# Fitting an antibody to acylphosphatase

This site on acylphosphatase posed a problem of mixed chemistry. Arginines and lysines lay beside hydrophobic side chains and exposed loop backbone, and a binder had to accommodate all three without burying polar groups unpaired.

Target sequence: METGGGDCVSRGAGQDLVAVVFEVHGRVQGVFFRVHTQEHAQHLGLTGWVQNMPGGTVKGEAEGPSAQVEKMLHWLRHVGSPQSRIDQLDILEKKSIAQRNYSSFEIIRKKRA

Starting antibody Fv: VH: QVQLVQSGAEVKKPGSSVKVSCKASGGTFNNYTISWVRQAPGQGLEWMGWINIDNGKTNYAQKFQGRVIITADESSNTAYMELNSLKSEDTAVYYCAKFALEESDDIDDPGTAYLDIWGQGTMVTVSS VL: DIVLTQTPLSLPVSLGDQASISCRSSQSLVDSNGATSLHWYLQKPGQSPKLLIYKVSERASGVPDRFSGSGSGTDFTLKISRVEAEDLGVYFCSQIDLSFITTFGAGTKLELK

Structure prediction before any mutation:
């Protein structure tokens, strides 16, 4: 477990793990939204991914303790990257999970020819 | 071509305030983030803060926190920098500059930001 | 706080000389996105600063190929292969982080001997 002296980390019992699939609308591409999403998710101890979509939105998945996932959703709806404008957050899927499917929180990027 | 045109030179007394304007014209922006940078006579460049006109967010350099107020009028594409409680050491040329954002979806070149267009500068002289 | 240290602070040259300017950062400029946002600006006498080099080595539009930038991590160099009269002025290195906090070096004055 990742911990500092602060608390990670009273983890004697299992946690309420959830996974959410989200999509963010607005001025959210070309404004470093994905890198700030990754940094915030990592700070919260979340795993998953985030990706620019062809229609100009940002889509992703976040996994972790329910309380931390809710903090992530608040950030995605109300804060975002410094240069972004967030018009709407859609929750496309939300479910309880027994264990995480991802080991880190990664940005999905395109390979260019 | 985008241009940034600043208001004219000012002479101020210590303890007063100055408000410098910076109007963007001549093009379409994909991002309207304006940074303020000053340069005292014979000195280097000092970043003061920025504003994003589209979302209203600001960020101020710690040195100026509490003394600087950066605002914008989206309808006129104009940013303003107000510096309060002026001292003689605030004598400087004040520049506005526009960020360019080059975020890339390329796995090998993730992008950057830089100040690509600068205003002509506004001399503010603070003298007793 | 990031500190950029330029050397030399004054660089006297003859026209046609090669010039080299150093910029050293107090900490690595590689961000969490894997980019290095280290830029160079030229301020000619009586003028506003203008972008010269961005992302360490990319020349801005209209910048002649006698200008080149290099470096990584904490150590960066700007070179002019053959100094011309229009190259005289003050060169600033600059960094910008993902919150768009900007730092400038103290500047290097390129001047005739």
């Amino acid at each position: 477990m990742e911990t500092g002296g602060g608390d990670c980390v009273s983890r004697g019992a299992g946690q309420d793990l959830v996974a959410v699939v989200f999509e963010v609308h607005g001025r959210v591409q070309g404004v470093f939204f994905r890198v700030h999403t990754q940094e915030h998710a990592q700070h919260l101890g979340l795993t998953g991914w985030v990706q620019n979509m062809p229609g100009g939105t940002v889509k992703g998945e976040a996994e972790g303790p329910s309380a931390q996932v809710e903090k992530m959703l608040h950030w995605l709806r109300h804060v975002g990257s410094p240069q972004s404008r967030i018009d709407q957050l859609d929750i496309l899927e939300k479910k309880s999970i027994a264990q995480r499917n991802y080991s880190s929180f990664e940005i999905i990027r395109k390979k260019r020819a | 071509q985008v241009q940034l045109v600043q208001s004219g030179a000012e002479v101020k007394k210590p303890g007063s305030s100055v408000k410098v304007s910076c109007k963007a014209s001549g093009g379409t922006f994909n991002n309207y983030t304006i940074s303020w940078v000053r340069q005292a006579p014979g000195q280097g460049l000092e970043w003061m803060g920025w504003i994003n006109i589209d979302n209203g967010k600001t960020n101020y350099a710690q040195k100026f926190q509490g003394r600087v107020i950066i605002t914008a009028d989206e309808s006129s594409n104009t940013a303003y920098m107000e510096l309060n409680s002026l001292k003689s050491e605030d004598t400087a040329v004040y520049y506005c500059a526009k960020f360019a954002l080059e975020e890339s979806d390329d796995i090998d070149d993730p992008g950057t930001a830089y100040l690509d267009i600068w205003g002509q500068g506004t001399m503010v002289t603070v003298s007793s | 706080d990031i500190v950029l240290t330029q050397t030399p602070l004054s660089l006297p040259v003859s026209l046609g000389d090669q010039a080299s300017i150093s910029c050293r950062s107090s900490q690595s400029l590689v961000d969490s996105n894997g980019a290095t946002s280290l830029h160079w600006y030229l301020q000619k006498p009586g003028q506003s600063p203008k972008l010269l080099i961005y992302k360490v080595s990319e020349r801005a539009s209209g910048v002649p190929d006698r200008f080149s930038g290099s470096g990584s991590g904490t150590d960066f160099t700007l070179k002019i292969s053959r100094v011309e009269a229009e190259d005289l002025g003050v060169y600033f290195c600059s960094q910008i982080d993902l919150s768009f906090i900007t730092t400038f070096g103290a500047g290097t004055k390129l001047e005739l001997k």

All structures and outcomes here came from computational prediction and might not hold in a real binding experiment. H: and L: mark the antibody's heavy and light chains, each numbered sequentially, and unprefixed residues belong to the target. Each mutant was compared with the parent sequence, meaning the best design up to that point.

## 1. CDR-H3, position 107

H:p.Ile107Glu strengthened the modelled interaction and entered the parent sequence. Isoleucine had formed a backbone hydrogen bond with Lys110 and rested against Lys111. Glutamate kept both contacts and also reached Arg109. An acid probably suited this run of basic residues better than a hydrocarbon did.

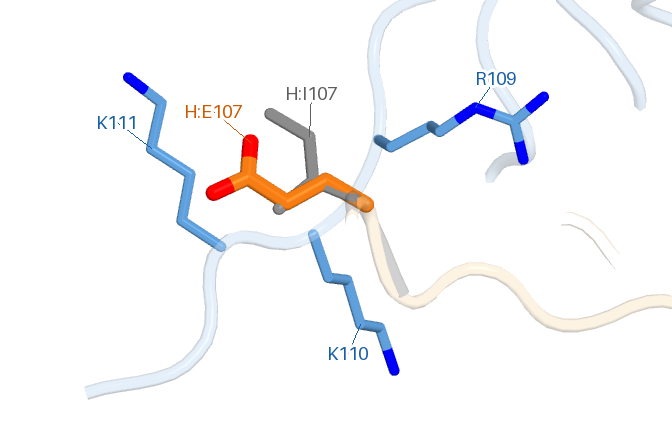
H:p.Ile107Glu beside Arg109, Lys110 and Lys111, with the old side chain gray, the new one orange and target residues blue. Each close-up shows one of several predicted models, with close polar atoms joined by dashes; only those that persist from model to model count as bonds in the text.

## 2. CDR-L3, positions 98 and 99

With L:p.Leu98Gln + L:p.Ser99Met, the modelled interaction got weaker. Glutamine retained leucine's contacts with Phe32 and Val35 and its backbone hydrogen bond to His36, while methionine met Pro82 more fully than serine had. A polar amide may have suited the hydrophobic patch poorly, but neither change was tested alone.

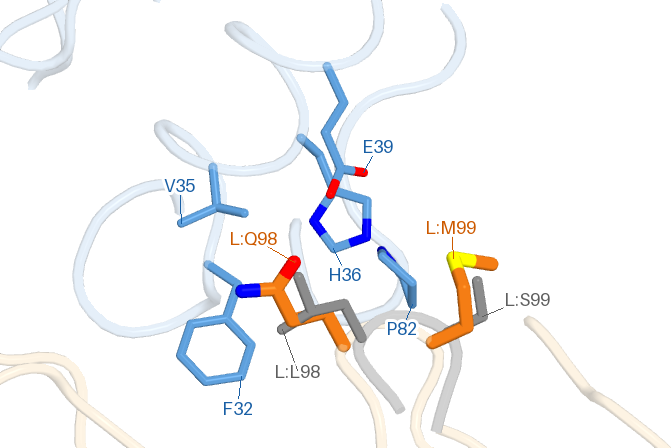
L:p.Leu98Gln + L:p.Ser99Met near Phe32, Val35, His36 and Pro82.

## 3. Heavy chain, positions 54 and 101

H:p.Asp54Ala + H:p.Leu101Gly weakened the modelled interaction. In CDR-H2, alanine could not replace aspartate's salt bridges to Arg27 and Arg85. In CDR-H3, leucine had lain against Phe32 and Gln83, whereas glycine only grazed Phe32. Either loss could have been responsible.

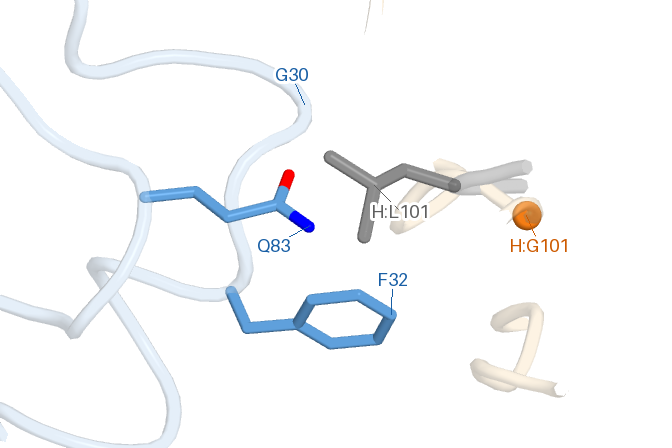
H:p.Leu101Gly with Gly30, Phe32 and Gln83.

## 4. CDR-H3, position 105

The modelled interaction was weaker after H:p.Asp105Glu. Glutamate preserved the salt bridge to Arg34 and gained a hydrogen bond to the target's Asn52, but lost aspartate's packing and backbone hydrogen bond with Lys110. Since the charge was unchanged, the extra methylene was the likely problem.

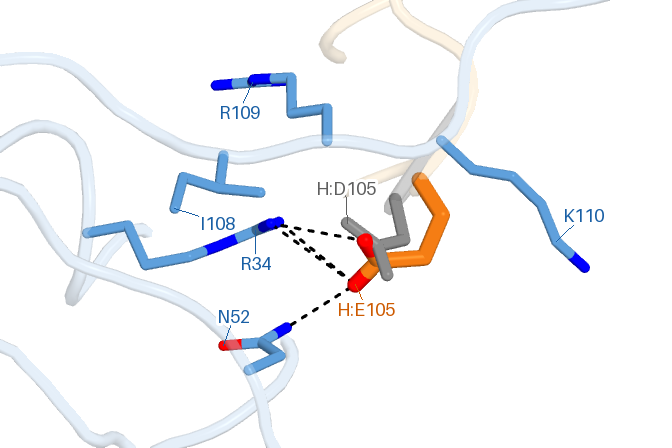
H:p.Asp105Glu among Arg34, Asn52 and Lys110.

## 5. Heavy chain, positions 57 and 99

H:p.Lys57Arg + H:p.Phe99Leu gave a stronger modelled interaction, and both changes were carried forward. Like lysine, the CDR-H2 arginine hydrogen-bonded to the backbone of Val79 and Ser81 and lay against Pro82. In CDR-H3, leucine brushed Gln83, where phenylalanine had made no steady contact. Nearby, H:Leu101 gained contact with Val31 and L:Phe100 with Pro82. The fit may have tightened overall, though neither change could be credited alone.

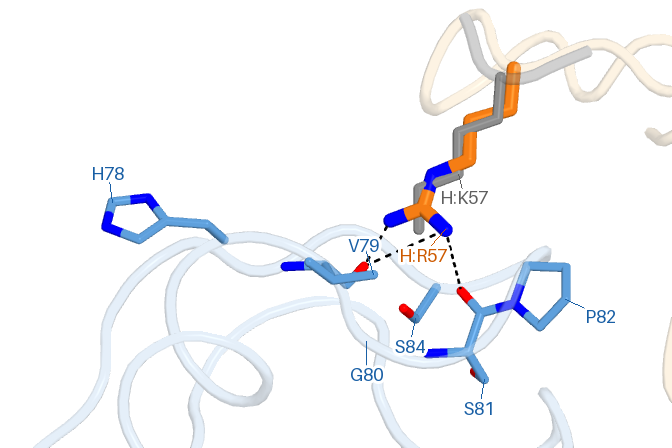
H:p.Lys57Arg beside Val79, Ser81 and Pro82.

## 6. CDR-L1, position 34

L:p.Gly34Ile left the modelled interaction about the same, and was not kept. Neither residue touched the target consistently, so the added bulk apparently found nothing to grip.

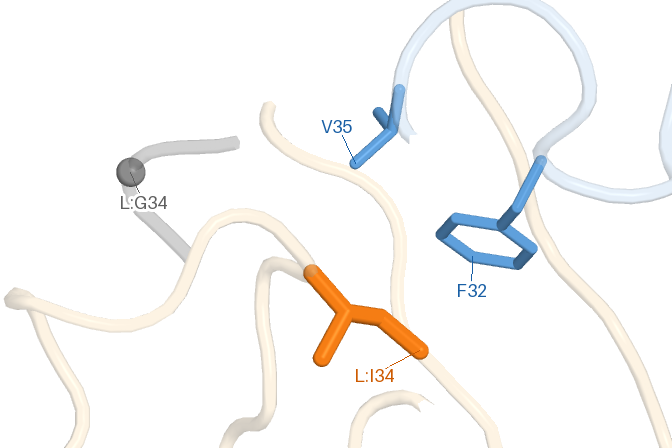
L:p.Gly34Ile near Phe32 and Val35, with the old binder superimposed on the new pose.

## 7. CDR-L1, position 31

After L:p.Asp31Gly, the modelled interaction became much weaker. Neither residue had a steady target contact, so direct contacts did not explain this. Elsewhere, H:Asp108 lost a salt bridge to Arg112. Glycine may have loosened the loop, or the lost negative charge may have mattered near a basic target.

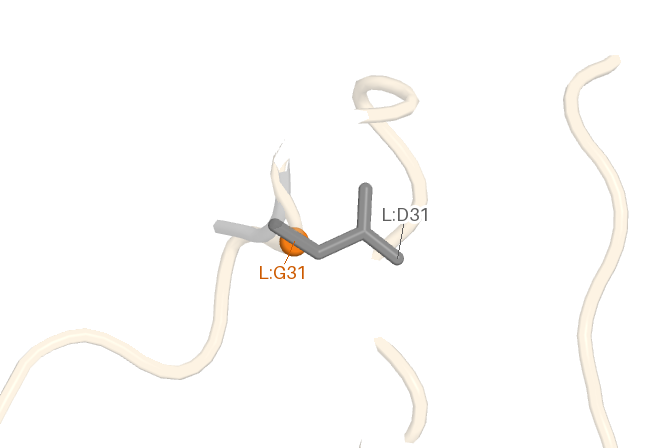
L:p.Asp31Gly, with no target residue close enough to show.

## 8. CDR-H2, position 54

H:p.Asp54Gly greatly weakened the modelled interaction. Aspartate had lain against Arg27 and Arg85 and formed salt bridges with both, whereas glycine engaged neither. Alanine had lost the same bridges in mutant 3, which suggested that these arginines needed an acidic partner.

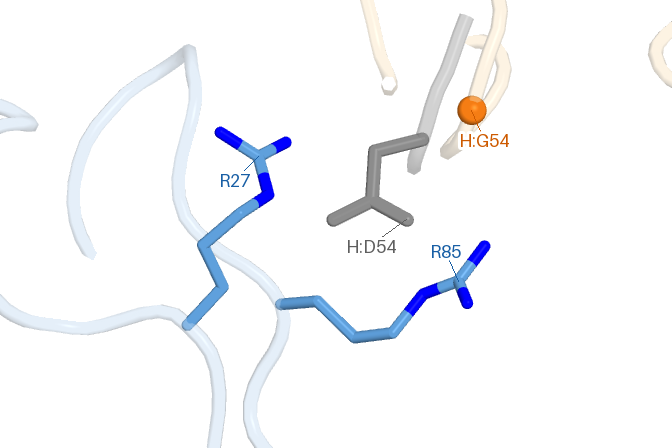
H:p.Asp54Gly opposite Arg27 and Arg85.

## 9. CDR-H3, position 108

A weaker modelled interaction followed H:p.Asp108Ser. Aspartate had packed and formed a salt bridge with Arg112, which serine scarcely reached. A neutral hydroxyl was presumably a poor substitute for a carboxylate opposite a positive charge.

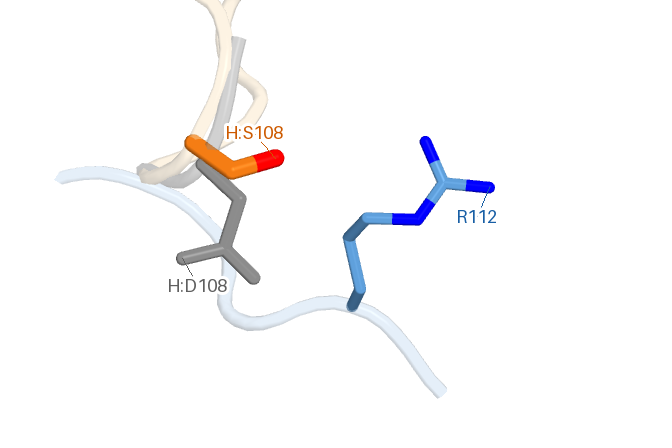
H:p.Asp108Ser beside Arg112.

## 10. CDR-H2 position 52 and CDR-L3 position 100

H:p.Asn52Gln + L:p.Phe100His made the modelled interaction weaker. The longer amide still touched Gln83 but lost asparagine's hydrogen bond to it. Histidine supplied its own hydrogen bond to Gln83, yet gave up phenylalanine's packing on Phe32, Pro82 and Gln83. The new bond apparently did not repay the combined losses.

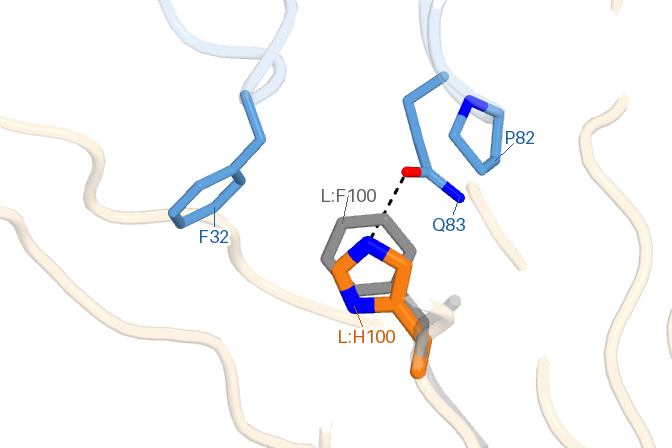
L:p.Phe100His with Phe32, Pro82 and Gln83.

## 11. CDR-H3 position 111 and CDR-L1 position 33

The modelled interaction weakened sharply with H:p.Gly111Met + L:p.Asn33Trp. Methionine, like glycine, only skimmed Phe32. Asparagine had touched Val35 and hydrogen-bonded to Arg109; tryptophan lost that bond and spread across Phe32, Val35, Ile107 and Arg109. The binding pose shifted, suggesting that the combined bulk did not fit the original arrangement.

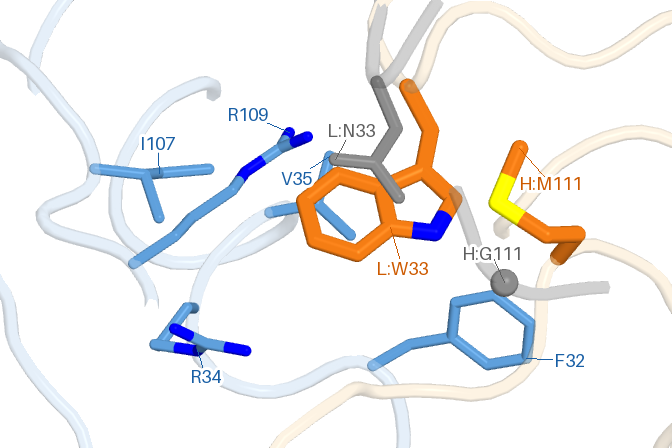
H:p.Gly111Met + L:p.Asn33Trp near Phe32, Val35, Ile107 and Arg109.

## 12. CDR-H3, position 103

H:p.Glu103Val left the modelled interaction far weaker. Glutamate had hydrogen-bonded to the backbone of Gly30, Val31 and Phe32, packed against that loop and formed a salt bridge with Arg34. Valine made no steady contact. A carboxylate can accept hydrogen bonds from several backbone NH groups while pairing with an arginine, which probably made it hard to replace.

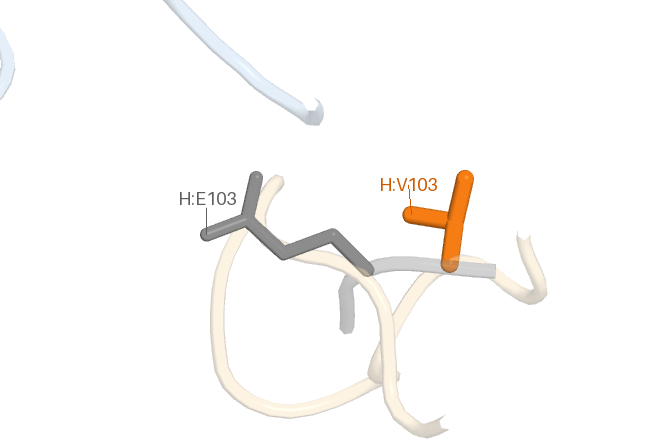
H:p.Glu103Val, with the old binder superimposed on the new pose and no target residue close enough to show.

## 13. CDR-H3 position 101 and CDR-L3 position 98

H:p.Leu101Asn + L:p.Leu98Ser produced a much weaker modelled interaction. Asparagine still touched Phe32 but exchanged packing on Val31 and Gln83 for hydrogen bonds to Gln83 and the Gly30 backbone. Serine kept the backbone bond to His36 and gained a hydrogen bond to Glu39, but lost Phe32 and Val35. The added polar contacts seemingly could not compensate for uncovering hydrophobic surface.

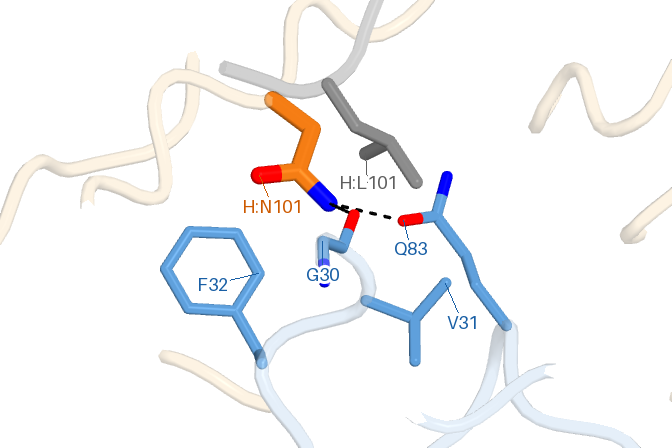
H:p.Leu101Asn among Gly30, Val31, Phe32 and Gln83.

## 14. CDR-H3, positions 103 and 113

With H:p.Glu103Arg + H:p.Ala113Thr, the modelled interaction weakened greatly. Arginine kept none of glutamate's contacts, while threonine pressed more closely on Phe32 than alanine had. H:Asp109 now paired with Arg34, suggesting a rearranged loop. As with valine, losing the carboxylate was the likely cause, although threonine's share was unknown.

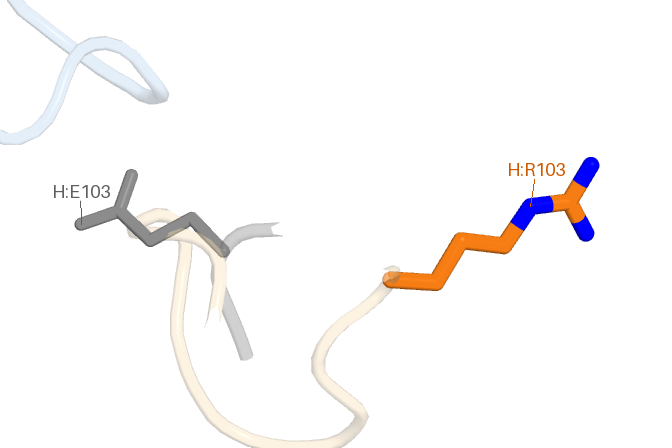
H:p.Glu103Arg, with the old binder superimposed on the new pose and no target residue near enough to draw.

## 15. CDR-H1, positions 29 and 33

H:p.Phe29Ser + H:p.Thr33Ser made the modelled interaction stronger, and this mutant became the parent sequence. Position 29 had no steady target contact before or after. At position 33, threonine's hydrogen bond and packing with Gln83 dwindled to a light touch. The contacts did not explain the gain, which could have come from either change.

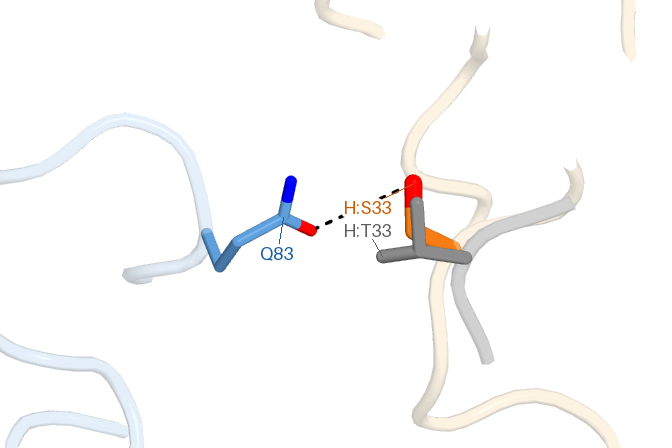
H:p.Thr33Ser beside Gln83.

## 16. CDR-H3 position 111 and CDR-L3 position 98

The modelled interaction was far weaker for H:p.Gly111Ala + L:p.Leu98Phe. Alanine made fuller contact with Phe32 than glycine had, and phenylalanine kept leucine's contacts with Phe32, Val35 and His36. No lost contact accounted for the result. Crowding around Phe32, or a backbone shape that required glycine, were possible reasons.

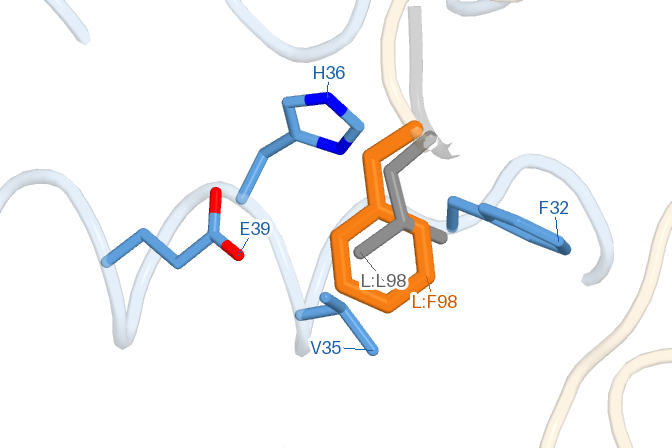
L:p.Leu98Phe near Phe32, Val35, His36 and Glu39.

## 17. CDR-H1, position 33

H:p.Ser33Asp weakened the modelled interaction substantially. Aspartate pressed against Gln83, which serine had hardly met, and H:Asn52 lost its hydrogen bonds to that residue's side chain and backbone. The carboxylate may have disturbed this network without finding a positive partner.

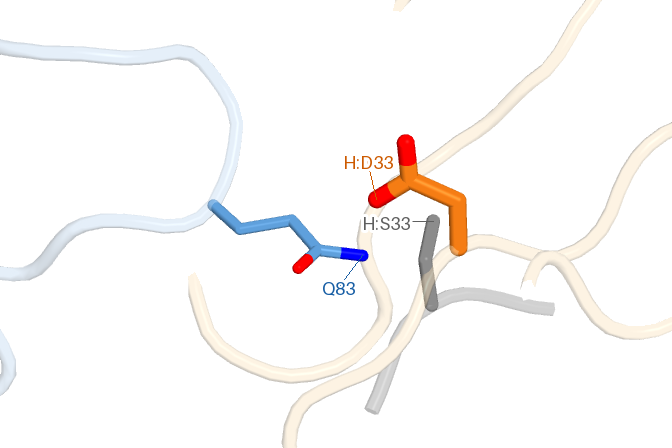
H:p.Ser33Asp beside Gln83.

## What the predictions favored

The best design was mutant 15, carrying H:p.Phe29Ser + H:p.Thr33Ser + H:p.Lys57Arg + H:p.Phe99Leu + H:p.Ile107Glu. Its modelled interaction was far stronger than that of the starting antibody, and its interface was predicted with confidence.

Final sequence: VH: QVQLVQSGAEVKKPGSSVKVSCKASGGTSNNYSISWVRQAPGQGLEWMGWINIDNGRTNYAQKFQGRVIITADESSNTAYMELNSLKSEDTAVYYCAKLALEESDDEDDPGTAYLDIWGQGTMVTVSS VL: DIVLTQTPLSLPVSLGDQASISCRSSQSLVDSNGATSLHWYLQKPGQSPKLLIYKVSERASGVPDRFSGSGSGTDFTLKISRVEAEDLGVYFCSQIDLSFITTFGAGTKLELK

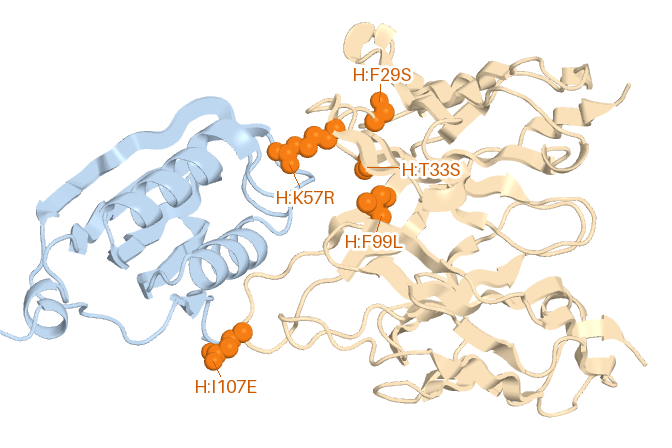
The final complex, with the target pale blue, the binder pale orange and side chains that differ from the start as orange spheres.

The predictions favored acids placed opposite the target's basic residues: H:Glu103 at the Gly30–Phe32 backbone and Arg34, H:Asp54 between Arg27 and Arg85, H:Asp108 at Arg112, and H:Glu107 along Arg109–Lys111. At H:105, the shorter aspartate was preferred to glutamate.

Around Phe32, they favored the hydrophobic side chains of H:Leu101, L:Leu98 and L:Phe100, with glycine at H:111, although these positions were only changed in pairs. The Val79–Ser84 segment was held by hydrogen bonds from H:Asn52, H:Asn55 and H:Arg57, with H:Trp50 against Pro82.

The models argued against removing the paired acids, adding one at H:33 beside Gln83, or making the cover over Phe32 more polar or bulkier. They also favored keeping L:Asp31, even though it made no steady contact with the target.